Substitutions in a minibinder against a DUF4168 domain-containing protein

The target was a DUF4168 domain-containing protein from Flavobacteriaceae, or possibly one domain of it.

Target sequence: MLTVKRLKIALIFVAILGSVNMFAQAQPSVTPAKAENVSDAELQQFADAYMAMQKENQQAQQVMAKTIEEEGLELDRFNEIHKASMDPNTEIEASEEEIAMHKAAIAKLEKLQPEFEAKMKTIIEDSGLSLDRYQALGAAIQADQALQQKLQGIMMKNVQG

Starting binder sequence: SIEEELIELFQAFQEAFLVIIFLRKKDDDDDDDDSPETKEMIKELWYMLIAIIVDYIEARREARRRSR

Here is the predicted structure of the unmutated complex.
């Protein structure tokens, strides 16, 4: 059953893809794997990569928060300015100093993006999966409750040791 | 609940970031140079992703303040 939260996540994903139009020229990405073609070994590899990426994402989030705060903005204020800058129908109501702090934080965050990307790419490849296979497995898991339950069981077992 | 909301926002973050990786791979499948269009798309995606990430961080901090 779709919840408001899952619908919000799906709309964010579609909005990102829709706003760049270049995706409309490209063929769809890797076809989702069929559930019967997902081995237990591949599901374990996916679980390992997914969990390592969660850890990396948490570390990346701390670096990003520190980067923003070191420029002088609290996170909620940063995001008010940031979201206004993304909406052409919203005027940015901020002082020139706050606008400069936001711009400086964005410049530093832009430098961090390729570093985070490289780490995530390495995590997936170190798991033994190609990027295409990882994406195909993710799509298959998202569409199959039995695979979701198997994955959740694997991830719970890894946490407990 | 807040924990379920945080998990779903994390999944959105991961999915958005995989789109960035896919766009870069598709553009330079045999080459390491991104086209100007791909570079601009990645910048725009990252700009939007920053908003999502910061909302997530703030939601977690608010949950901690309430839960103690």
């Amino acid at each position: 059953m779709l919840t408001v939260k899952r619908l919000k996540i799906a709309l964010i994903f579609v909005a990102i893809l829709g706003s760049v139009n270049m995706f409309a020229q490209a063929q769809p990405s890797v076809t989702p794997a069929k559930a019967e073609n997902v081995s237990d070994a591949e599901l374990q590899q996916f679980a390992d990569a997914y969990m390592a990426m969660q850890k990396e994402n948490q570390q990346a989030q701390q670096v990003m928060a520190k980067t923003i705060e070191e420029e002088g903005l609290e996170l909620d204020r940063f995001n008010e300015i940031h979201k206004a800058s993304m909406d052409p129908n919203t005027e940015i109501e901020a002082s020139e100093e706050e606008i400069a702090m936001h711009k400086a934080a964005i410049a530093k965050l832009e430098k961090l993006q390729p570093e985070f990307e490289a780490k995530m790419k390495t995590i997936i490849e170190d798991s033994g999966l190609s990027l295409d296979r990882y994406q195909a497995l993710g799509a298959a898991i998202q569409a199959d409750q039995a695979l979701q339950q198997k994955l959740q069981g694997i991830m719970m077992k890894n946490v407990q040791g | 609940s807040i924990e379920e909301e945080l998990i779903e926002l994390f999944q959105a973050f991961q999915e958005a970031f995989l789109v960035i990786i896919f766009l870069r791979k598709k553009d330079d499948d045999d080459d390491d140079d991104d086209s100007p269009e791909t570079k601009e798309m990645i910048k725009e995606l990252w700009y939007m992703l920053i908003a999502i990430i910061v909302d997530y961080i703030e939601a977690r901090r608010e949950a901690r303040r309430r839960s103690r």

Every structure and every effect on binding described here came from computation, and none was measured.

1. The first design made E15L, L23V, K26I and L45V in the starting binder, its parent. Binder Glu15, Lys26 and Leu45 had rested against target Phe13, Ala26 and Ile16, respectively, while binder Leu23 grazed target Phe23. Predicted binding was essentially unchanged, and the parent was kept. The binder shifted, its Leu15 meeting target Ile16 and the other new residues only brushing target Ile9 or Ile12. These contacts near the target's N-terminus seemed easily exchanged.

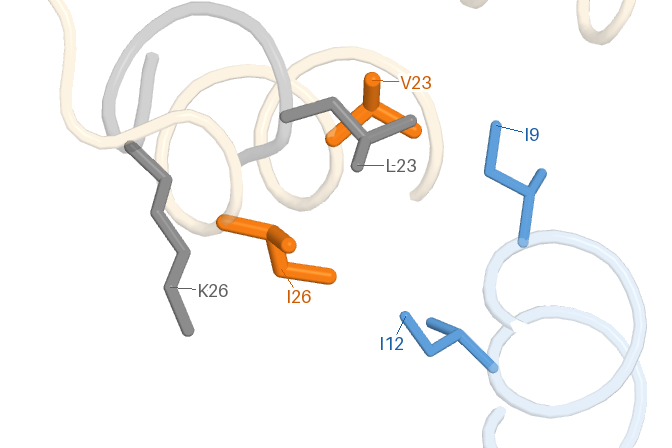
K26I and L23V near target Ile9 and Ile12, with the old binder laid onto the new pose, old side chains gray, new ones orange and target residues blue. Only one of the repeated predictions is pictured each time, with dashes for its possible hydrogen bonds; the text goes by what most predictions agree on, which may be fewer bonds.

2. Next came R24K, A51Q and E58M. Binder Arg24 had formed a salt bridge with target Glu117, Ala51 had touched target Lys83 and made a backbone hydrogen bond to Asn79, and Glu58 had lain against target Leu75 and Asp76. This design came out behind in the prediction. Lys24 and Met58 preserved their positions' contacts, but Gln51 lost the hydrogen bond. Glutamine may have been too bulky there, although its effect was not isolated.

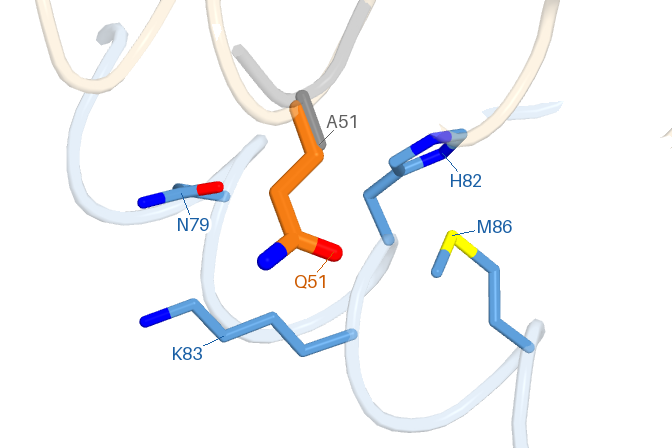
A51Q beside target Asn79, His82, Lys83 and Met86.

3. This design combined F17L, I21V, Y47N and R61K. In the binder's first helix, Phe17 had touched target Phe116, Glu117 and Met120, and Ile21 target Glu117 and Leu131. In its second, Tyr47 had contacted target His82, Ser85, Met86 and Ile106, and Arg61 had paired with target Glu69. Predicted binding was improved, and this became the parent. Leu17 retained target Phe116 and Met120, Val21 met target Glu117 and Met120, Asn47 held target His82 and Met86, and Lys61 had no stable partner. The smaller side chains perhaps let the helices settle better, as binder Phe22 now reached target Ile124 and Tyr134.

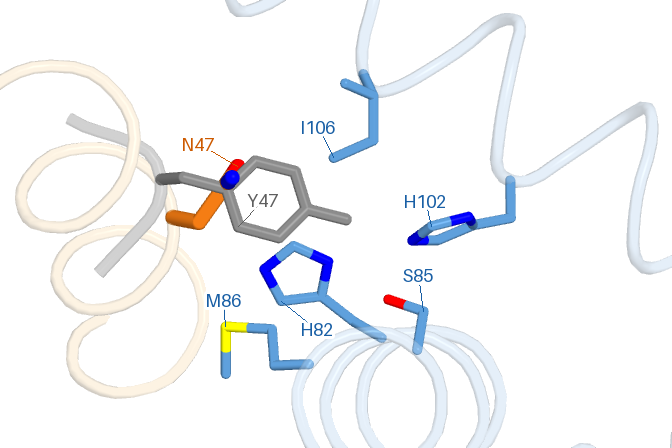
Y47N with target His82, Ser85, Met86 and Ile106.

4. F10Y added a hydroxyl to binder Phe10, which had sat against target Gln54, Asn57 and Gln58. The substitution reduced predicted binding. Tyr10 hydrogen-bonded to the backbone of target Gln54 but left Gln58, and the binder moved, separating its Phe22 from target Ile124. The new bond apparently did not repay the cost of accommodating a longer side chain.

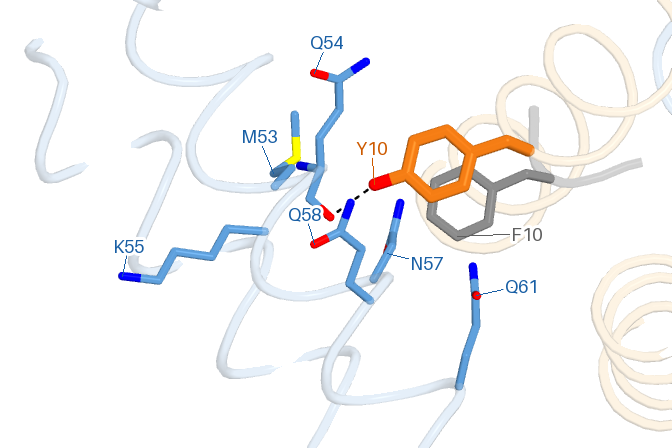
F10Y among target Gln54, Asn57, Gln58 and Gln61.

5. L17K, A51R and E58R each introduced a positive charge. Binder Leu17 had packed against target Phe116 and Met120, Ala51 had contacted target Asn79 and Lys83, and Glu58 had adjoined target Leu75 and Asp76. The design fell far behind in the prediction, and no reliable arrangement of the complex emerged. Lysine on a hydrophobic patch and arginine beside target Lys83 were both plausible causes.

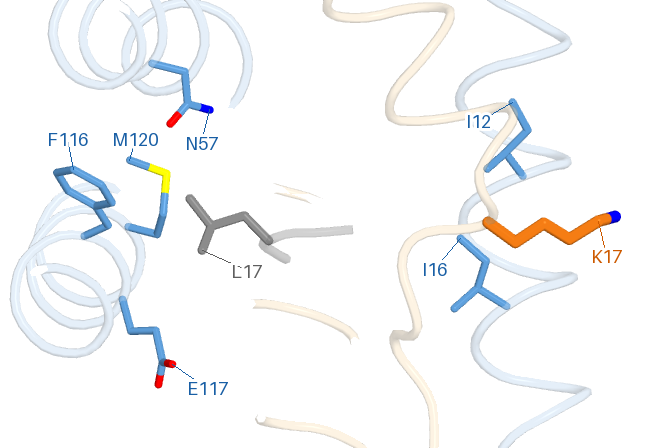
L17K laid onto the parent's pose, near target Phe116, Glu117 and Met120.

6. E8K, E15Q, L23M and D55A were tried together. Binder Glu8 had grazed target Lys5, Glu15 had touched target Phe13, and binder Leu23 had no regular partner. Binder Asp55 had made a hydrogen bond to target Asn79 and a salt bridge to Lys83. Predicted binding was greatly reduced. Ala55 only skimmed target Asn79, and the other new residues made no lasting contact. Losing the aspartate's polar interactions was a likely contributor.

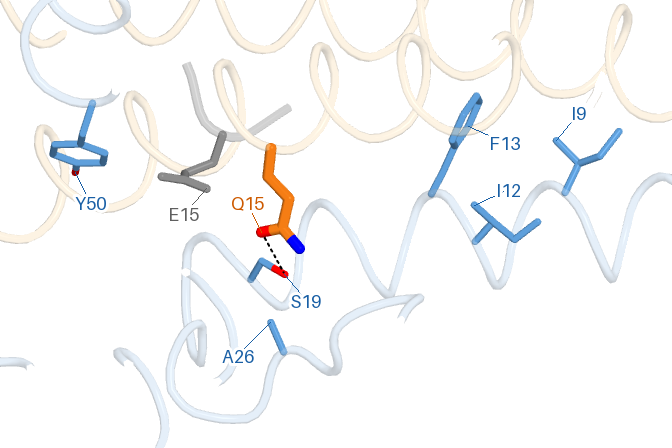
E15Q with target Ile9, Ile12, Phe13 and Tyr50.

7. The next substitutions were E15V, R24T and E58M. Binder Glu15 had leaned on target Phe13, Arg24 had paired with target Glu117, and Glu58 had touched target Leu75 and the similarly charged Asp76. In the prediction, the design came out behind its parent. Val15 lost contact, Thr24 replaced the salt bridge with a hydrogen bond, and Met58 kept the same neighbors. Any relief of repulsion at position 58 was presumably outweighed by the losses.

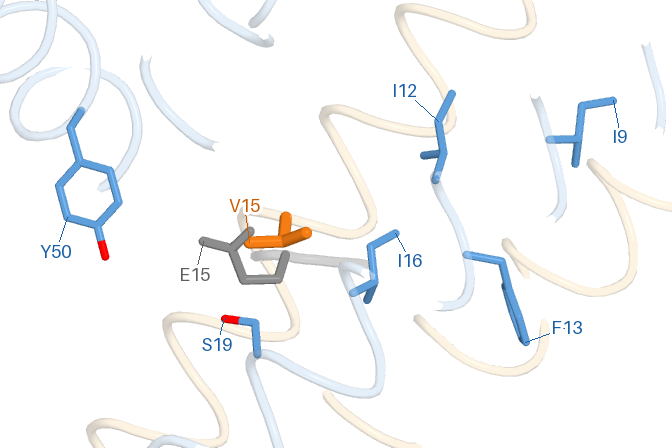
E15V with target Ile12, Phe13, Ile16 and Tyr50.

8. This design carried L18M, K25M, W46L and A51Y. Binder Leu18 had touched target Met53, Lys25 target Leu131 and Asp132, and Ala51 target Asn79 and Lys83. Binder Trp46 had nestled among target Met64, Leu109, Gln113 and Phe116. Predicted binding was sharply reduced, and the binder could not be placed with confidence. Leucine may have underfilled the tryptophan's site, while tyrosine may have crowded position 51.

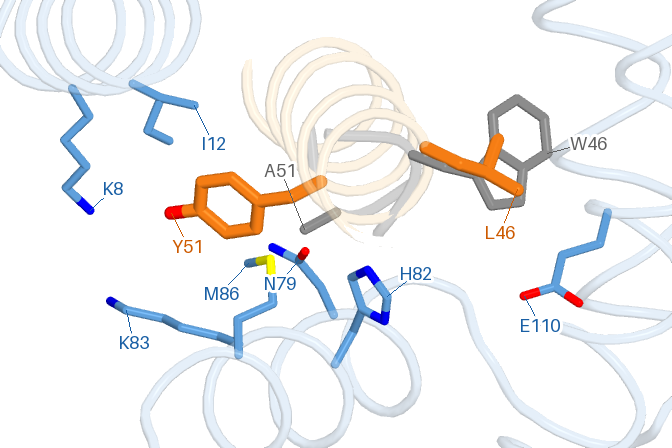
A51Y and W46L with target Asn79, His82, Lys83, Met86 and Glu110.

9. D32P changed a residue in the binder's loop that had no consistent contact with the target. It came out ahead in the prediction and was carried forward. Pro32 also stayed clear of the target, but the binder repositioned, packing its Gln14 against target Asn57 and its Leu45 against target Phe23. Proline restricts the backbone and might have steadied the loop, though the contacts offered no direct explanation.

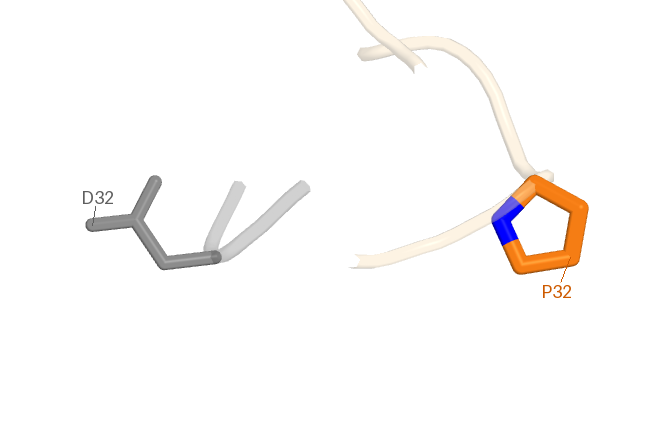
D32P with the old binder laid onto the new pose and no target residue near enough to draw.

10. F10N, A51P and I53A followed. Binder Phe10 had touched target Asn57 and Gln58, Ala51 target Asn79 and Lys83, and Ile53 target Gln61 and Met64. Together they improved predicted binding, giving a new parent. Asn10 hydrogen-bonded to target Gln61 and the backbone of Gln54, Pro51 rested on target His82, and Ala53 kept its predecessor's partners. Binder Phe13 also gained target Ala60 and Gln61. A small amide plausibly suited this polar stretch, but the credit belonged to the whole set.

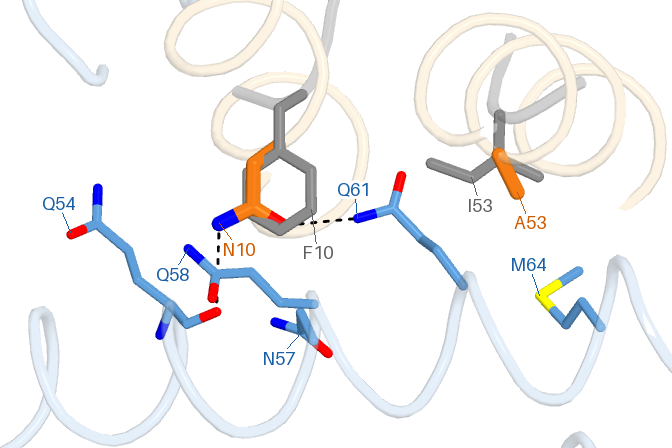
F10N and I53A beside target Gln54, Asn57, Gln58, Gln61 and Met64.

11. V19E put an acidic side chain in place of binder Val19, which had no settled partner on the target. Predicted binding was greatly reduced, with no dependable pose. A charge might have disturbed the binder's own packing or its docking, but the parent's contacts did not account for the result.

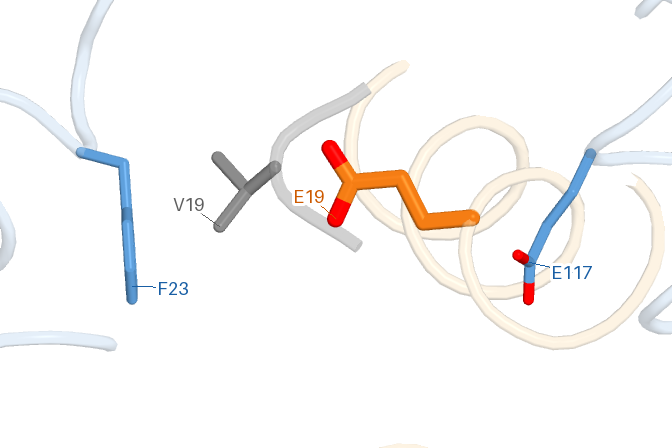
V19E laid onto the parent's pose, with target Phe23 and Glu117.

12. Another design joined F13I, I20N, M41F and V54Q. Binder Phe13 had lain across target Asn57, Ala60, Gln61 and Met64, Ile20 against target Glu117, and Val54 against target Leu75, Phe78 and Asn79. Binder Met41 had lacked a stable contact. The prediction put this design far behind and left its placement uncertain. Removing the ring at position 13 while making two hydrophobic side chains polar probably eroded the packing of both helices.

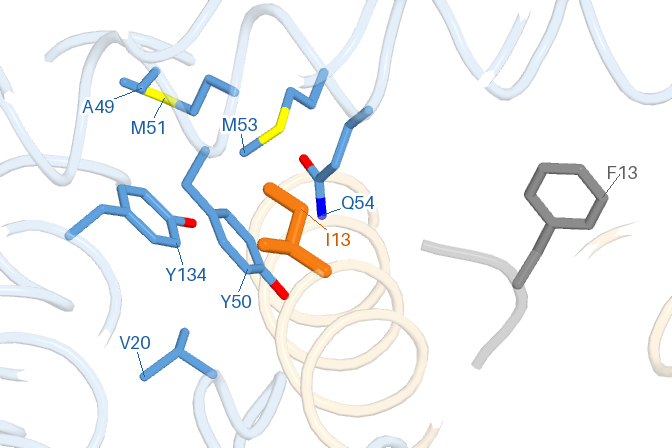
F13I laid onto the parent's pose, with target Tyr50, Met53, Gln54 and Tyr134.

13. Then came L23M, P51V, Y56P and E58D. Binder Leu23 had made no persistent contact, whereas Pro51 had touched target His82, Tyr56 target Gln58 and Gln61, and Glu58 target Leu75. Predicted binding was much reduced. Asp58 gained a hydrogen bond to target Asn79 and a salt bridge to Lys83, but Val51 made only glancing contacts, and Met23 and Pro56 held none. Proline at 56 removed the tyrosine's packing and may also have distorted the helix.

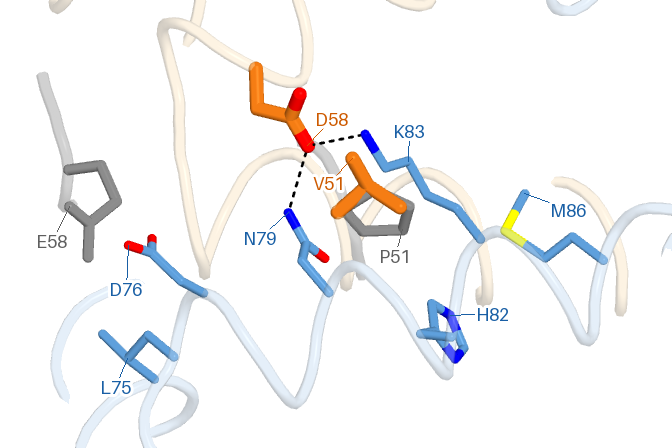
P51V and E58D near target Leu75, Asp76, Asn79, His82 and Lys83.

14. I7R, V54A and I57V were made together. Binder Ile7 had not engaged the target steadily, Val54 had touched target Leu75, Phe78 and Asn79, and Ile57 target Gln61, Gln62, Ala65 and Leu75. The design came out about level in the prediction, so the parent stayed. Ala54 retained only target Leu75, Val57 let go of target Gln61, and Arg7 found no partner. This part of the second helix seemed to tolerate smaller nonpolar residues.

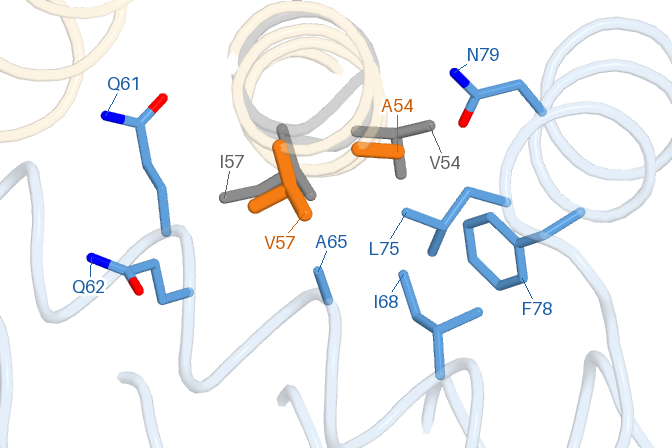
I57V and V54A with target Gln61, Gln62, Ala65, Leu75 and Phe78.

15. I7R was then tested alone, again replacing the binder's unengaged Ile7. Predicted binding was effectively unchanged, and the substitution was not kept. Arg7 formed no lasting contact either, suggesting that this position contributed little to the interface.

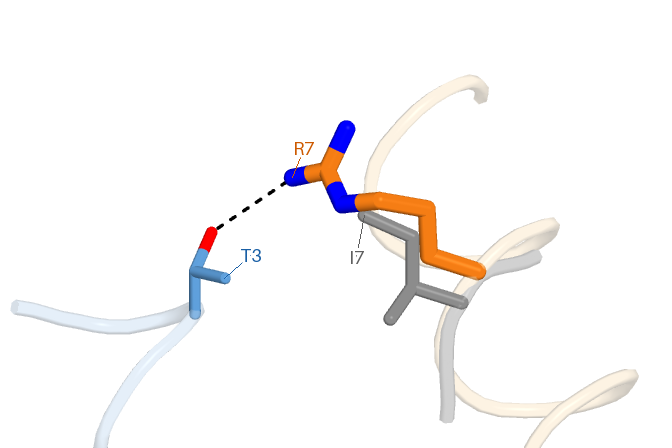
I7R with target Thr3.

16. This design brought together Q14N, V19E and K61R. Binder Gln14 had touched target Met53 and hydrogen-bonded to target Asn57 and the backbones of Tyr50 and Gln54. Binder Val19 had no regular partner, and Lys61 by now paired with target Glu69. Predicted binding was about unchanged, leaving the parent in place. The shorter Asn14 kept only the bond to target Asn57, Arg61 preserved the salt bridge, and Glu19 stayed unpaired. V19E, so costly alone, was tolerated in this company, for reasons the contacts did not reveal.

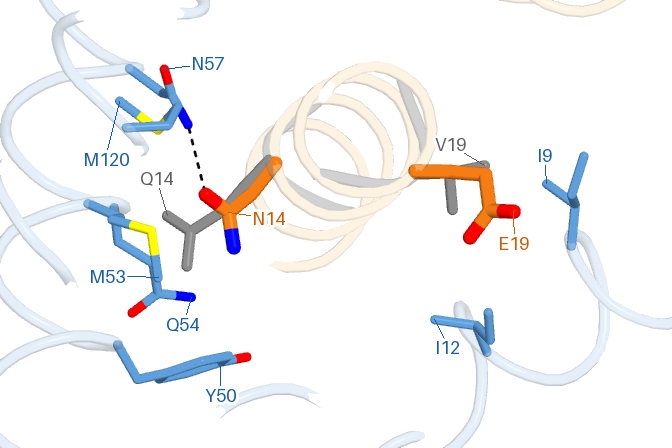
Q14N and V19E with target Tyr50, Met53, Gln54 and Asn57.

17. Q11Y, A16D, L45E and W46L came next. Binder Gln11 had brushed target Gly18, Tyr50 and Gln54, binder Ala16 and Leu45 had no firm contacts, and Trp46 had occupied its site among target Met64, Leu109, Gln113 and Phe116. The design came out far behind in the prediction, without a trustworthy pose. Suspicion again fell on losing the tryptophan, although the two new acidic residues could also have mattered.

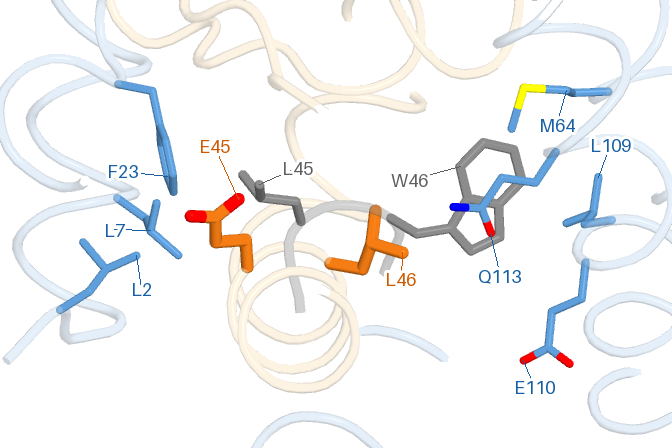
W46L and L45E laid onto the parent's pose, with target Phe23, Met64, Leu109 and Gln113.

18. A12R, A16L, M41R and I57V formed the next design. Binder Ala12 had touched target Val14, and Ile57 target Gln61, Gln62, Ala65 and Leu75, while binder Ala16 and Met41 lacked steady partners. The prediction was roughly unchanged, and the parent was retained. Arg12 lost its contact and Val57 lost target Gln61, while Leu16 reached target Phe23 and Arg41 target Ala26. Once more, trading contacts near the target's N-terminus appeared to bring little.

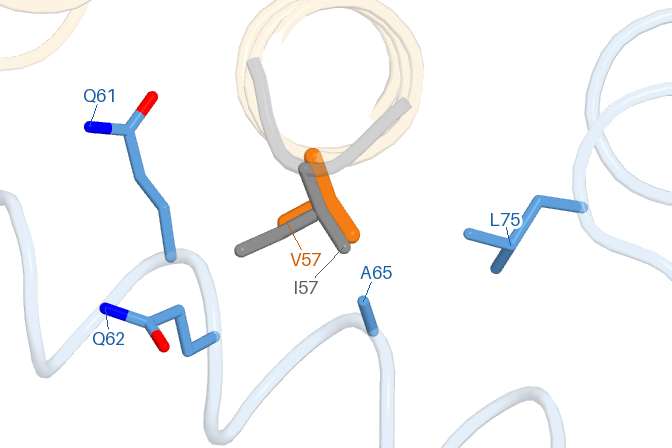
I57V beside target Gln61, Gln62, Ala65 and Leu75.

19. W46R changed only binder Trp46, whose rings had packed against target Met64, Leu109, Gln113 and Phe116. Predicted binding was drastically reduced, and no convincing complex formed in the model. Here the loss could be assigned to one position. A flexible, charged arginine probably could not replace a broad aromatic surface in this largely hydrophobic site, a reading consistent with both designs containing W46L.

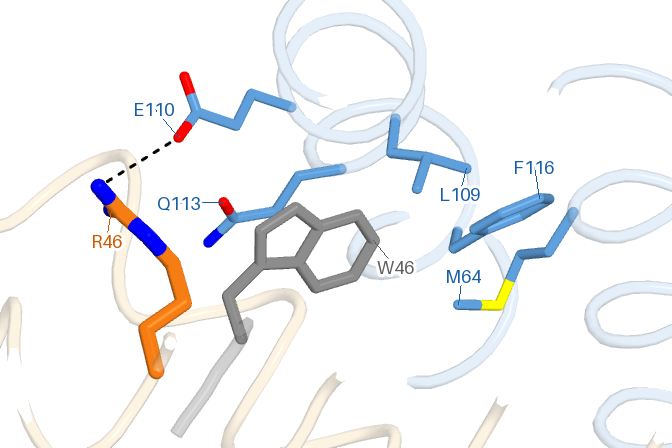
W46R with target Met64, Leu109, Glu110, Gln113 and Phe116.

The best design overall was the tenth, which came out far ahead of the starting binder in the prediction and had a confidently modelled interface. It carried F17L, I21V, Y47N and R61K, then D32P, and then F10N, A51P and I53A.

Final binder sequence: SIEEELIELNQAFQEALLVIVFLRKKDDDDDPDDSPETKEMIKELWNMLIPIAVDYIEARKEARRRSR

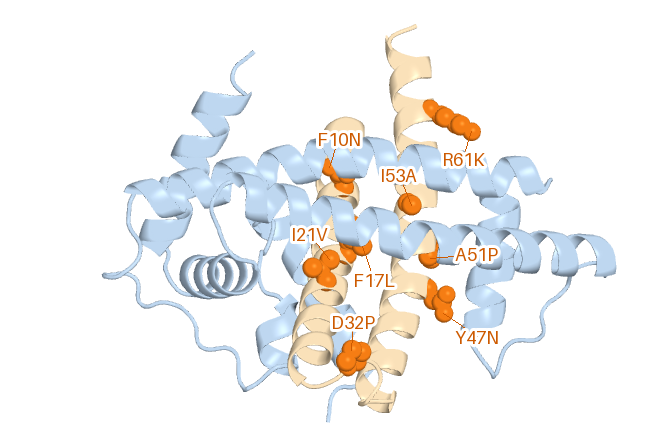
The whole final complex, with the target pale blue, the binder pale orange and side chains that differ from the start as orange spheres.

The predictions favored a binder that covered the target's hydrophobic patches with both helices. The clearest preference was for a large aromatic residue, Trp46, against target Met64, Leu109 and Phe116. Around it, binder Phe13 and Ile50 shared target Met64, Leu17 covered target Phe116 and Met120, and Val54 and Ile57 met target Leu75, where smaller nonpolar residues were tolerated.

Along the polar edges, the favored design placed Asn10 and Gln14 within hydrogen-bonding reach of the target helix bearing Gln54, Asn57 and Gln61. It also set a positive residue at 24 opposite target Glu117, and Asp55 beside target Asn79. Compact residues at binder positions 10, 17, 21, 47, 51 and 53 were favored, though only in groups, whereas proline at loop position 32 helped on its own.

The predictions argued against arginine at binder position 46, tyrosine at 10 and, depending on the accompanying substitutions, glutamate at 19. Less directly, they disfavored leucine at 46, a charge at 17, bulk at 51, removal of Asp55 and proline at 56. An added hydrogen bond or salt bridge did not ensure better predicted binding when packing was lost elsewhere.